A tryptophan on a β-strand, flanked by helices and a loop, marked the site where a nanobody was modelled against the NTF2-related export protein of Entamoeba. The structures and outcomes below all came from computation, and none was confirmed by experiment.

Target sequence, possibly a single domain: MSSAEESITQTAIAAHEFVQLYYALFQSRVDELLKMYHQQAVSNWNGNFFSGIAQIRNHLISLTPGKYDIETYDSQPIGDLAQGGSLLFIVTGRVKYNNNENNSREFYHQFILSRSSENVWFIVSENFRLLR

Starting nanobody: EVQLVESGGGLVQPGGSLRLSCAASGFSSGDYNMAWFRQAPGKEREFVAESLPNGGTNYGASVVGRFTMSRDDSKNTVYLQMNSLRAEDTAVYYCAAILRLDGGRLPAYWGQGTLVTVSS

A model of the two together, with the target as the first chain:
């Protein structure tokens, strides 16, 4: 077993678990979800900008609850890897409101994660868009 | 249901010792790096210690030499032995299960925290 094979397996598991964890918390435990955000994170929700954890929290708790069905996700590194780099996640799926199949919308959700000086990943930028 | 439950916090004098425990349920702690973080009032959450499944440990600079982390995966439990406590160690201590993401730490599950107060 090589170090590269272990790293690839752990990265794939972590990428999958990040996405599943995010939406599980988003749907039910917003105060826990907020621990994934950097204190100075920025977030854009359908063209409305929120800066810092307090504004993001207020927006997240104001949202109509929905059931999120994830259809695709991708991740990739961005930025200069010599400086620690960042990760981009792109997620698409559908959200259903009021347990009603006719009240569902496609969504696009983008995250940029960066590492702290203690090598801990945080969401630093987010863009969410309801589509069709 | 995934849970992490910390215990063992309390009031202790400077120079004293305290041992924290974190019991995991709903997953196997042996599959994760387990970690302790802390947050003092008005400050950001700070990394304290990490224990790898293979027995390696890492410590934050402010606690190295004073704190020792250990794990008992047969009991799904991790521990933090805190010695030579100082006032600046006063904080809520959180247990976390860590996923590795591209060489970094991604805390996946958190406990609710246990308060440690160091005061004369």
């Amino acid at each position: 077993m090589s170090s590269a094979e272990e790293s690839i397996t752990q990265t794939a598991i972590a990428a999958h678990e990040f996405v599943q964890l995010y939406y599980a918390l988003f749907q039910s435990r917003v105060d826990e979800l907020l621990k994934m955000y950097h204190q100075q994170a920025v977030s854009n929700w359908n063209g409305n900008f929120f800066s810092g954890i307090a504004q993001i929290r207020n927006h997240l708790i104001s949202l109509t609850p929905g059931k999120y069905d994830i259809e695709t996700y991708d991740s990739q590194p961005i930025g200069d890897l010599a400086q620690g780099g960042s990760l981009l996640f792109i997620v698409t799926g559908r959200v259903k409101y009021n347990n009603n199949e006719n009240n569902s919308r496609e969504f696009y959700h983008q995250f940029i994660l960066s590492r702290s000086s203690e090598n801990v990943w945080f969401i630093v930028s987010e863009n969410f868009r309801l589509l069709r | 249901e995934v849970q992490l439950v910390e215990s063992g916090g309390g009031l202790v004098q400077p120079g004293g010792s305290l041992r924290l425990s974190c019991a995991a349920s709903g997953f196997s702690s042996g599959d994760y790096n387990m970690a302790w973080f802390r947050q003092a009032p008005g400050k950001e959450r700070e990394f304290v210690a990490e224990s790898l499944p293979n027995g390696g440990t890492n410590y934050g600079a402010s606690v190295v030499g004073r704190f020792t982390m250990s794990r008992d995966d047969s009991k799904n439990t991790v521990y933090l032995q805190m010695n030579s406590l100082r006032a600046e160690d006063t904080a809520v201590y959180y247990c976390a299960a860590i996923l590795r993401l591209d060489g970094g730490r991604l805390p996946a599950y958190w406990g609710q925290g246990t308060l440690v107060t160091v005061s004369s």

Numbering ran sequentially along each chain, without an antibody scheme. At the start, the nanobody's CDR3 loop laid Leu101 and Leu106 against the target's Trp121 and neighboring hydrophobic residues. The backbone of its Arg105 paired with target Asn119 and Trp121, while framework residues Phe37 and Phe47 covered target Val120 and Glu118. Each round was compared with the reference, the best design up to that point.

Round 1 changed glycine 104 to methionine in CDR3, and computed binding went down sharply. The glycine had only grazed the target's Arg115, Asn119 and Trp121. The variant could not be placed reliably, perhaps because this spot had little room for a side chain.

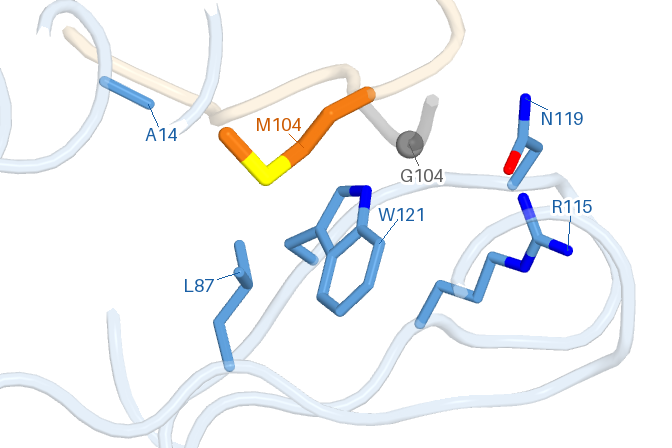
Glycine 104 to methionine near Arg115, Asn119 and Trp121, with the old side chain gray, the new one orange and target residues blue. Each close-up shows one of several predicted models, with close polar atoms joined by dashes; the text goes by what most predictions agree on, which may be fewer bonds.

Leucine 106 to tryptophan, also in CDR3, brought a large predicted loss in round 2. The leucine had nestled against target Phe18 and Trp121. No dependable model of the new complex emerged, so a poor fit of the bulky indole remained a guess.

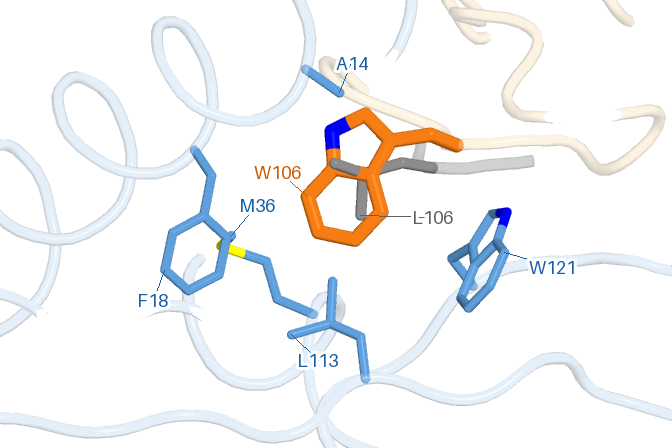
Leucine 106 to tryptophan, with target Ala14, Phe18, Met36 and Trp121.

In round 3, arginine 100 to threonine scored far above the reference and replaced it. This CDR3 arginine had brushed target Gln10 and Ala14, and the threonine made no lasting contact, so the contacts did not explain the gain. A short, branched side chain may have suited the loop's shape better.

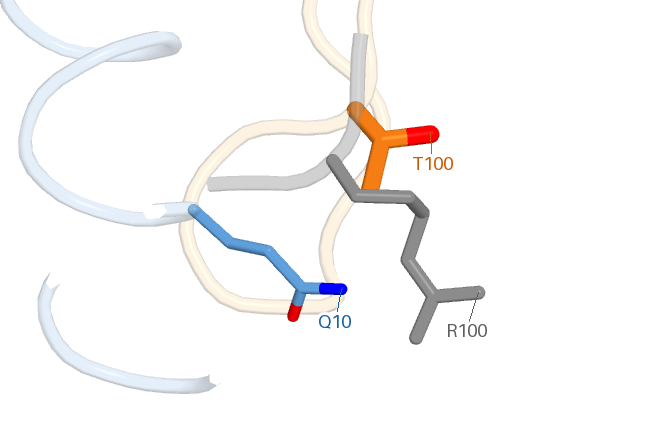
Arginine 100 to threonine beside target Gln10.

Round 4, proline 107 to asparagine, was predicted to destabilize the complex severely. The CDR3 proline had rested on the target's Val120, and the variant's position was uncertain. A polar amide was probably a poor partner for that nonpolar surface.

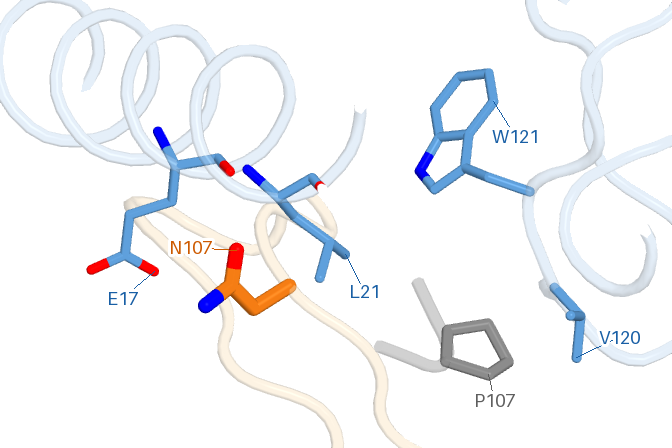
Proline 107 to asparagine, laid onto the earlier pose, near target Leu21, Val120 and Trp121.

Aspartate 102 to tyrosine gave a predicted gain in round 5 and was kept. The aspartate had made only glancing contacts from CDR3. The tyrosine lay against target Ala14, Pro77, Leu81 and Leu87 and hydrogen-bonded to Ser75, suggesting that this patch suited a ring with a polar tip. Meanwhile, nanobody Leu101 lost target Leu87 and Phe89, and nanobody Leu106 left target Phe18 and reached Met36.

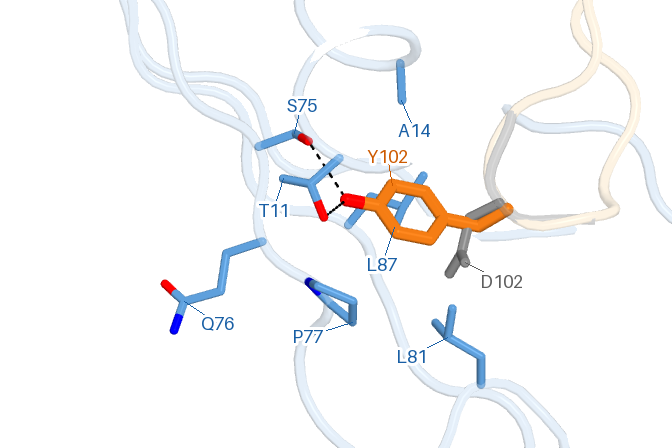
Aspartate 102 to tyrosine among target Ala14, Ser75, Pro77, Leu81 and Leu87.

Round 6 combined glycine 104 to alanine, leucine 106 to aspartate and alanine 108 to serine, and scored far below the reference. Nanobody Leu106 and Ala108 had both touched target Leu21, with Leu106 also on Met36. No trustworthy arrangement was found for the variant. Charge on a greasy patch was one plausible cause, but the mutations could not be separated.

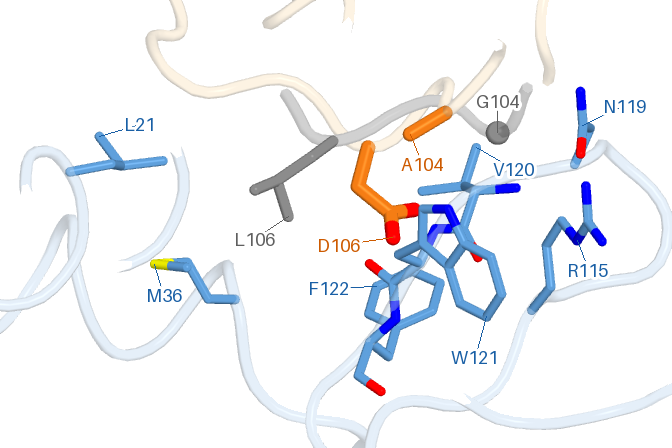
Leucine 106 to aspartate and glycine 104 to alanine, laid onto the earlier pose, near target Leu21, Met36 and Trp121.

With alanine 108 to tyrosine in round 7, computed binding went down. The ring met target Leu21, as the alanine had. Nanobody Leu106 regained target Trp121, but nanobody Tyr109 lost its hold on Leu21, so the extra bulk may simply have displaced a neighbor.

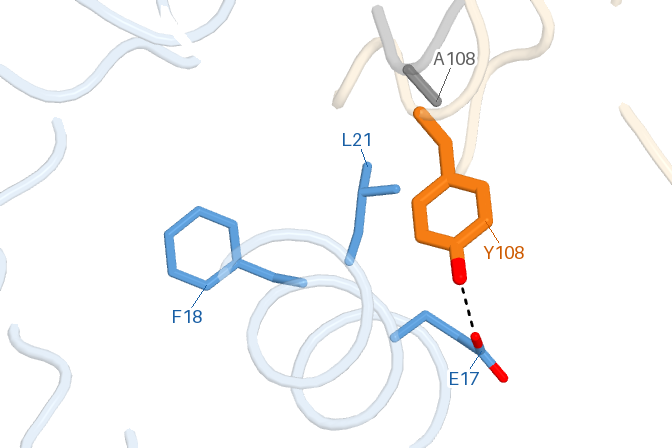
Alanine 108 to tyrosine by target Glu17, Phe18 and Leu21.

Round 8 changed proline 53 to isoleucine in CDR2 and left predicted binding about level. Neither residue made persistent contact with the target. Although nanobody Leu101 recovered target Leu87, the reference stayed as it was.

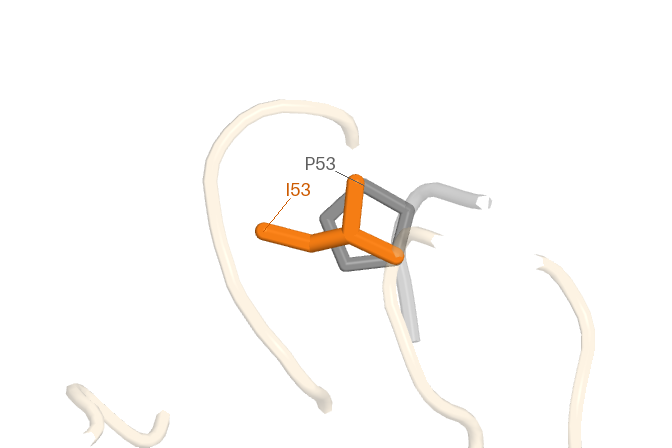
Proline 53 to isoleucine, with no target residue close enough to draw.

Glycine 103 to threonine, in round 9, was predicted to weaken binding greatly. The CDR3 glycine's backbone had hydrogen-bonded to target Asn119. The nanobody shifted, bringing the threonine against target Leu25 and Met36 and breaking the bond from its Tyr102 to target Ser75. The original loop shape may have required glycine's backbone freedom.

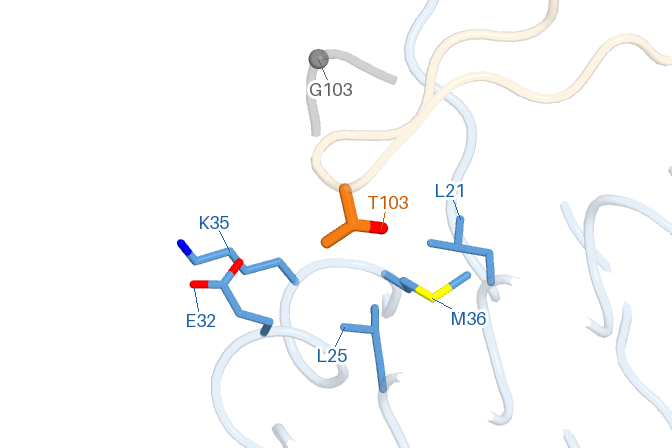
Glycine 103 to threonine, with the old binder laid onto the new pose, near target Leu21, Leu25 and Met36.

Round 10, leucine 99 to isoleucine in CDR3, scored about even with the reference and was not kept. Both isomers leaned on target Glu17, and the isoleucine's added contact with target Leu21 brought no evident benefit.

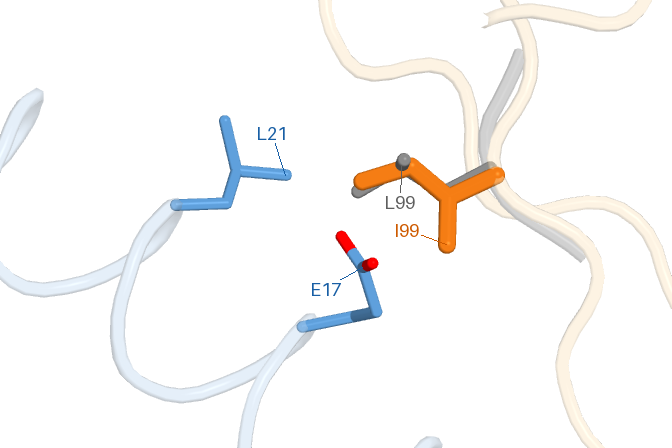
Leucine 99 to isoleucine with target Glu17 and Leu21.

In round 11, tyrosine 102 to leucine, glycine 103 to glutamine and glycine 104 to serine together produced a large predicted loss. The leucine kept target Leu87 and reached Gln10 but gave up Ala14, Ser75, Pro77 and Leu81. The glutamine lost the glycine's bond to target Asn119. The serine fitted against target Arg115, Asn119 and Trp121 and hydrogen-bonded to Arg115, which apparently could not offset the losses.

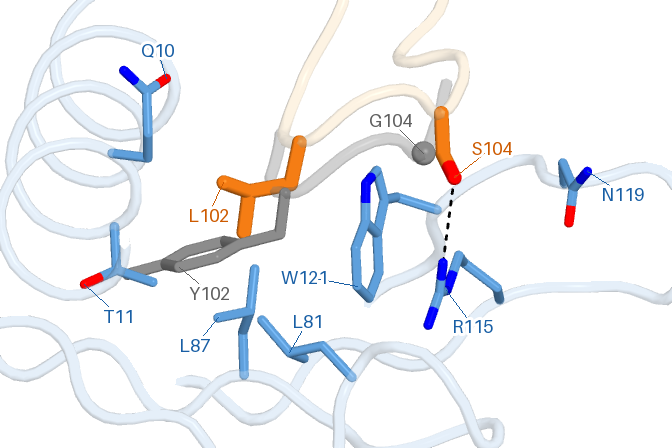
Tyrosine 102 to leucine and glycine 104 to serine, with target Gln10, Leu87, Arg115 and Trp121.

Round 12 made arginine 105 to serine, leucine 106 to phenylalanine and proline 107 to leucine, and computed binding dropped steeply. The serine preserved the backbone pairing but lost the arginine's bond to target Glu118. The phenylalanine settled among target Ala14, Phe18, Phe89, Leu113 and Trp121, and the leucine lay on Glu17 instead of Val120. As the nanobody moved, its Phe37 and Phe47 left the target. Filling one hydrophobic pocket seemed not to compensate for losing the framework's grip.

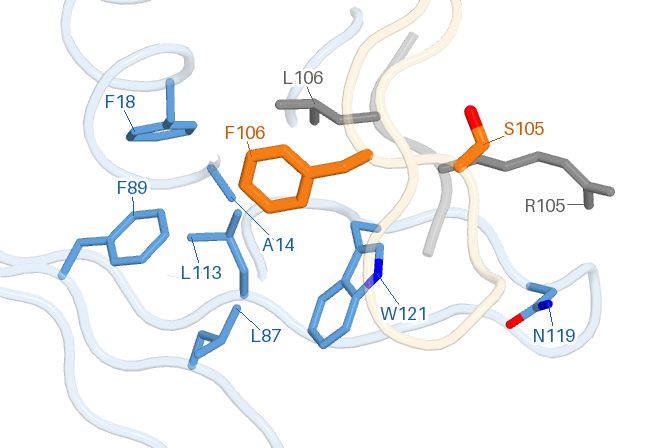
Leucine 106 to phenylalanine and arginine 105 to serine, with target Phe18, Phe89, Asn119 and Trp121.

Glycine 104 to proline scored far below the reference in round 13. The glycine had sat lightly by target Arg115, Asn119 and Trp121, and the variant yielded no credible placement. Every replacement here, alone or in combination, had fared badly, hinting at a need for flexibility or minimal size.

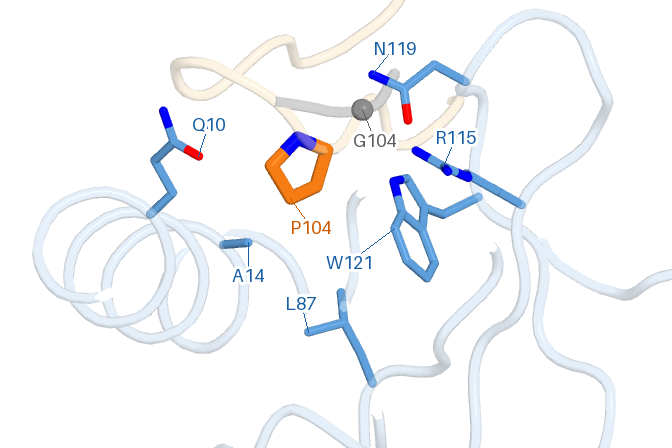
Glycine 104 to proline near target Arg115, Asn119 and Trp121.

Round 14 joined asparagine 54 to serine, proline 107 to isoleucine and alanine 108 to serine. The set was predicted to strengthen binding and became the reference. Ser54, in CDR2, just reached target Glu6, and Ile107 preserved the nonpolar contact with target Val120. Ser108 hydrogen-bonded to target Glu17, as did Tyr32 of CDR1, while nanobody Leu106, Ser108 and Tyr109 were now off target Leu21. Hydroxyl groups around the carboxylate may have helped, though no single mutation could be credited.

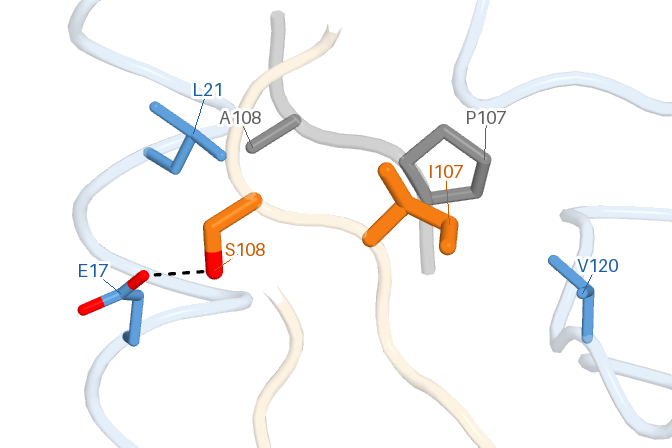
Alanine 108 to serine and proline 107 to isoleucine, with target Glu17, Leu21 and Val120.

In round 15, leucine 99 to isoleucine, threonine 100 to serine and tyrosine 102 to glycine were predicted to destabilize the complex substantially. In the reference, nanobody Thr100 now hydrogen-bonded to target Gln10 and Thr11, whereas the serine merely skimmed Gln10. The isoleucine kept target Glu17 but lost Ile13 and Ala14. The glycine traded the tyrosine's contacts for a backbone bond to target Arg115, and nanobody Leu101 slid off target Ala14, Ala15 and Phe89. Since isoleucine alone had been neutral earlier, the other mutations were the likelier causes.

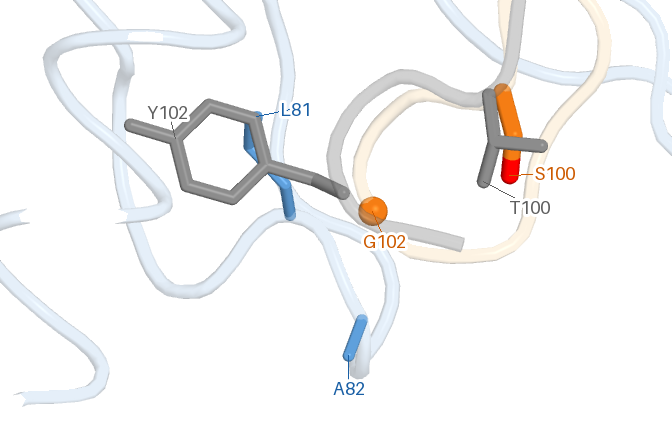
Tyrosine 102 to glycine and threonine 100 to serine, with the old binder laid onto the new pose, near target Leu81 and Ala82.

Round 16 changed glycine 103 to phenylalanine, a large predicted loss. The glycine had bonded to target Asn119, and the variant could not be positioned with confidence. As with threonine and glutamine, a side chain here probably disturbed the loop.

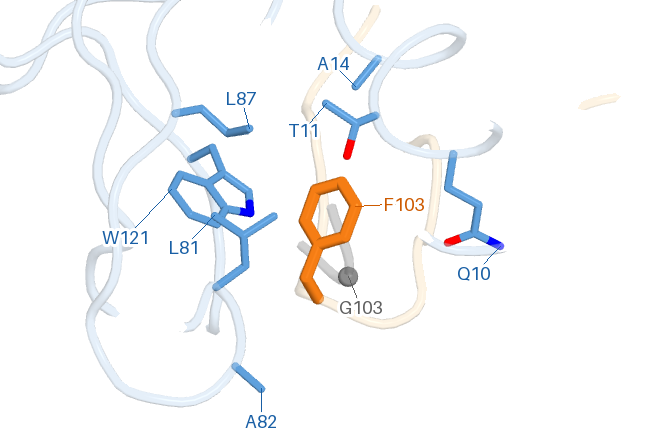
Glycine 103 to phenylalanine near target Ala14, Leu81, Leu87 and Trp121.

The best design came from round 14 and scored far above the start, with a confidently predicted interface. It carried Ser54, Thr100, Tyr102, Ile107 and Ser108.

Final nanobody: EVQLVESGGGLVQPGGSLRLSCAASGFSSGDYNMAWFRQAPGKEREFVAESLPSGGTNYGASVVGRFTMSRDDSKNTVYLQMNSLRAEDTAVYYCAAILTLYGGRLISYWGQGTLVTVSS

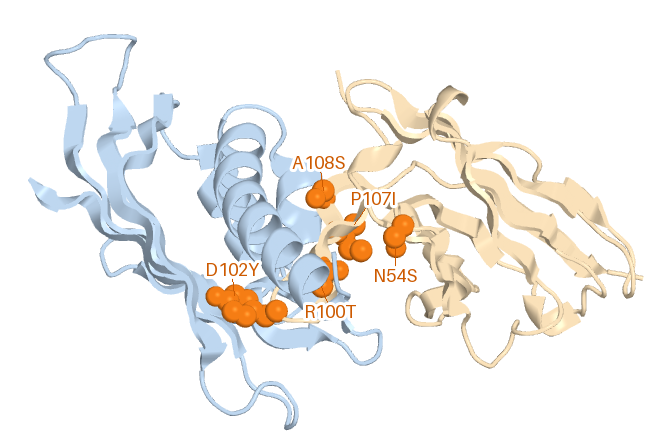
The whole final complex, with the target pale blue, the nanobody pale orange and side chains that differ from the start as orange spheres.

Overall, the predictions favored a CDR3 loop that paired its backbone with target Asn119 and Trp121 through Gly103 and Arg105, with framework Phe37 and Phe47 staying on target Val120 and Glu118. Nanobody Leu101, never varied, filled the hydrophobic pocket around target Ala14, Leu87, Phe89 and Trp121. The favored side chains were threonine at 100 near target Gln10, tyrosine at 102 spanning target Ser75 to Leu87, leucine at 106 and a compact nonpolar residue at 107 over target Val120. Position 108 did best with a small residue, such as serine facing target Glu17. The predictions argued against replacing glycine 103 or 104, placing tryptophan at 106, asparagine at 107 or tyrosine at 108, and, less certainly, putting a charge at 106 or removing the ring at 102.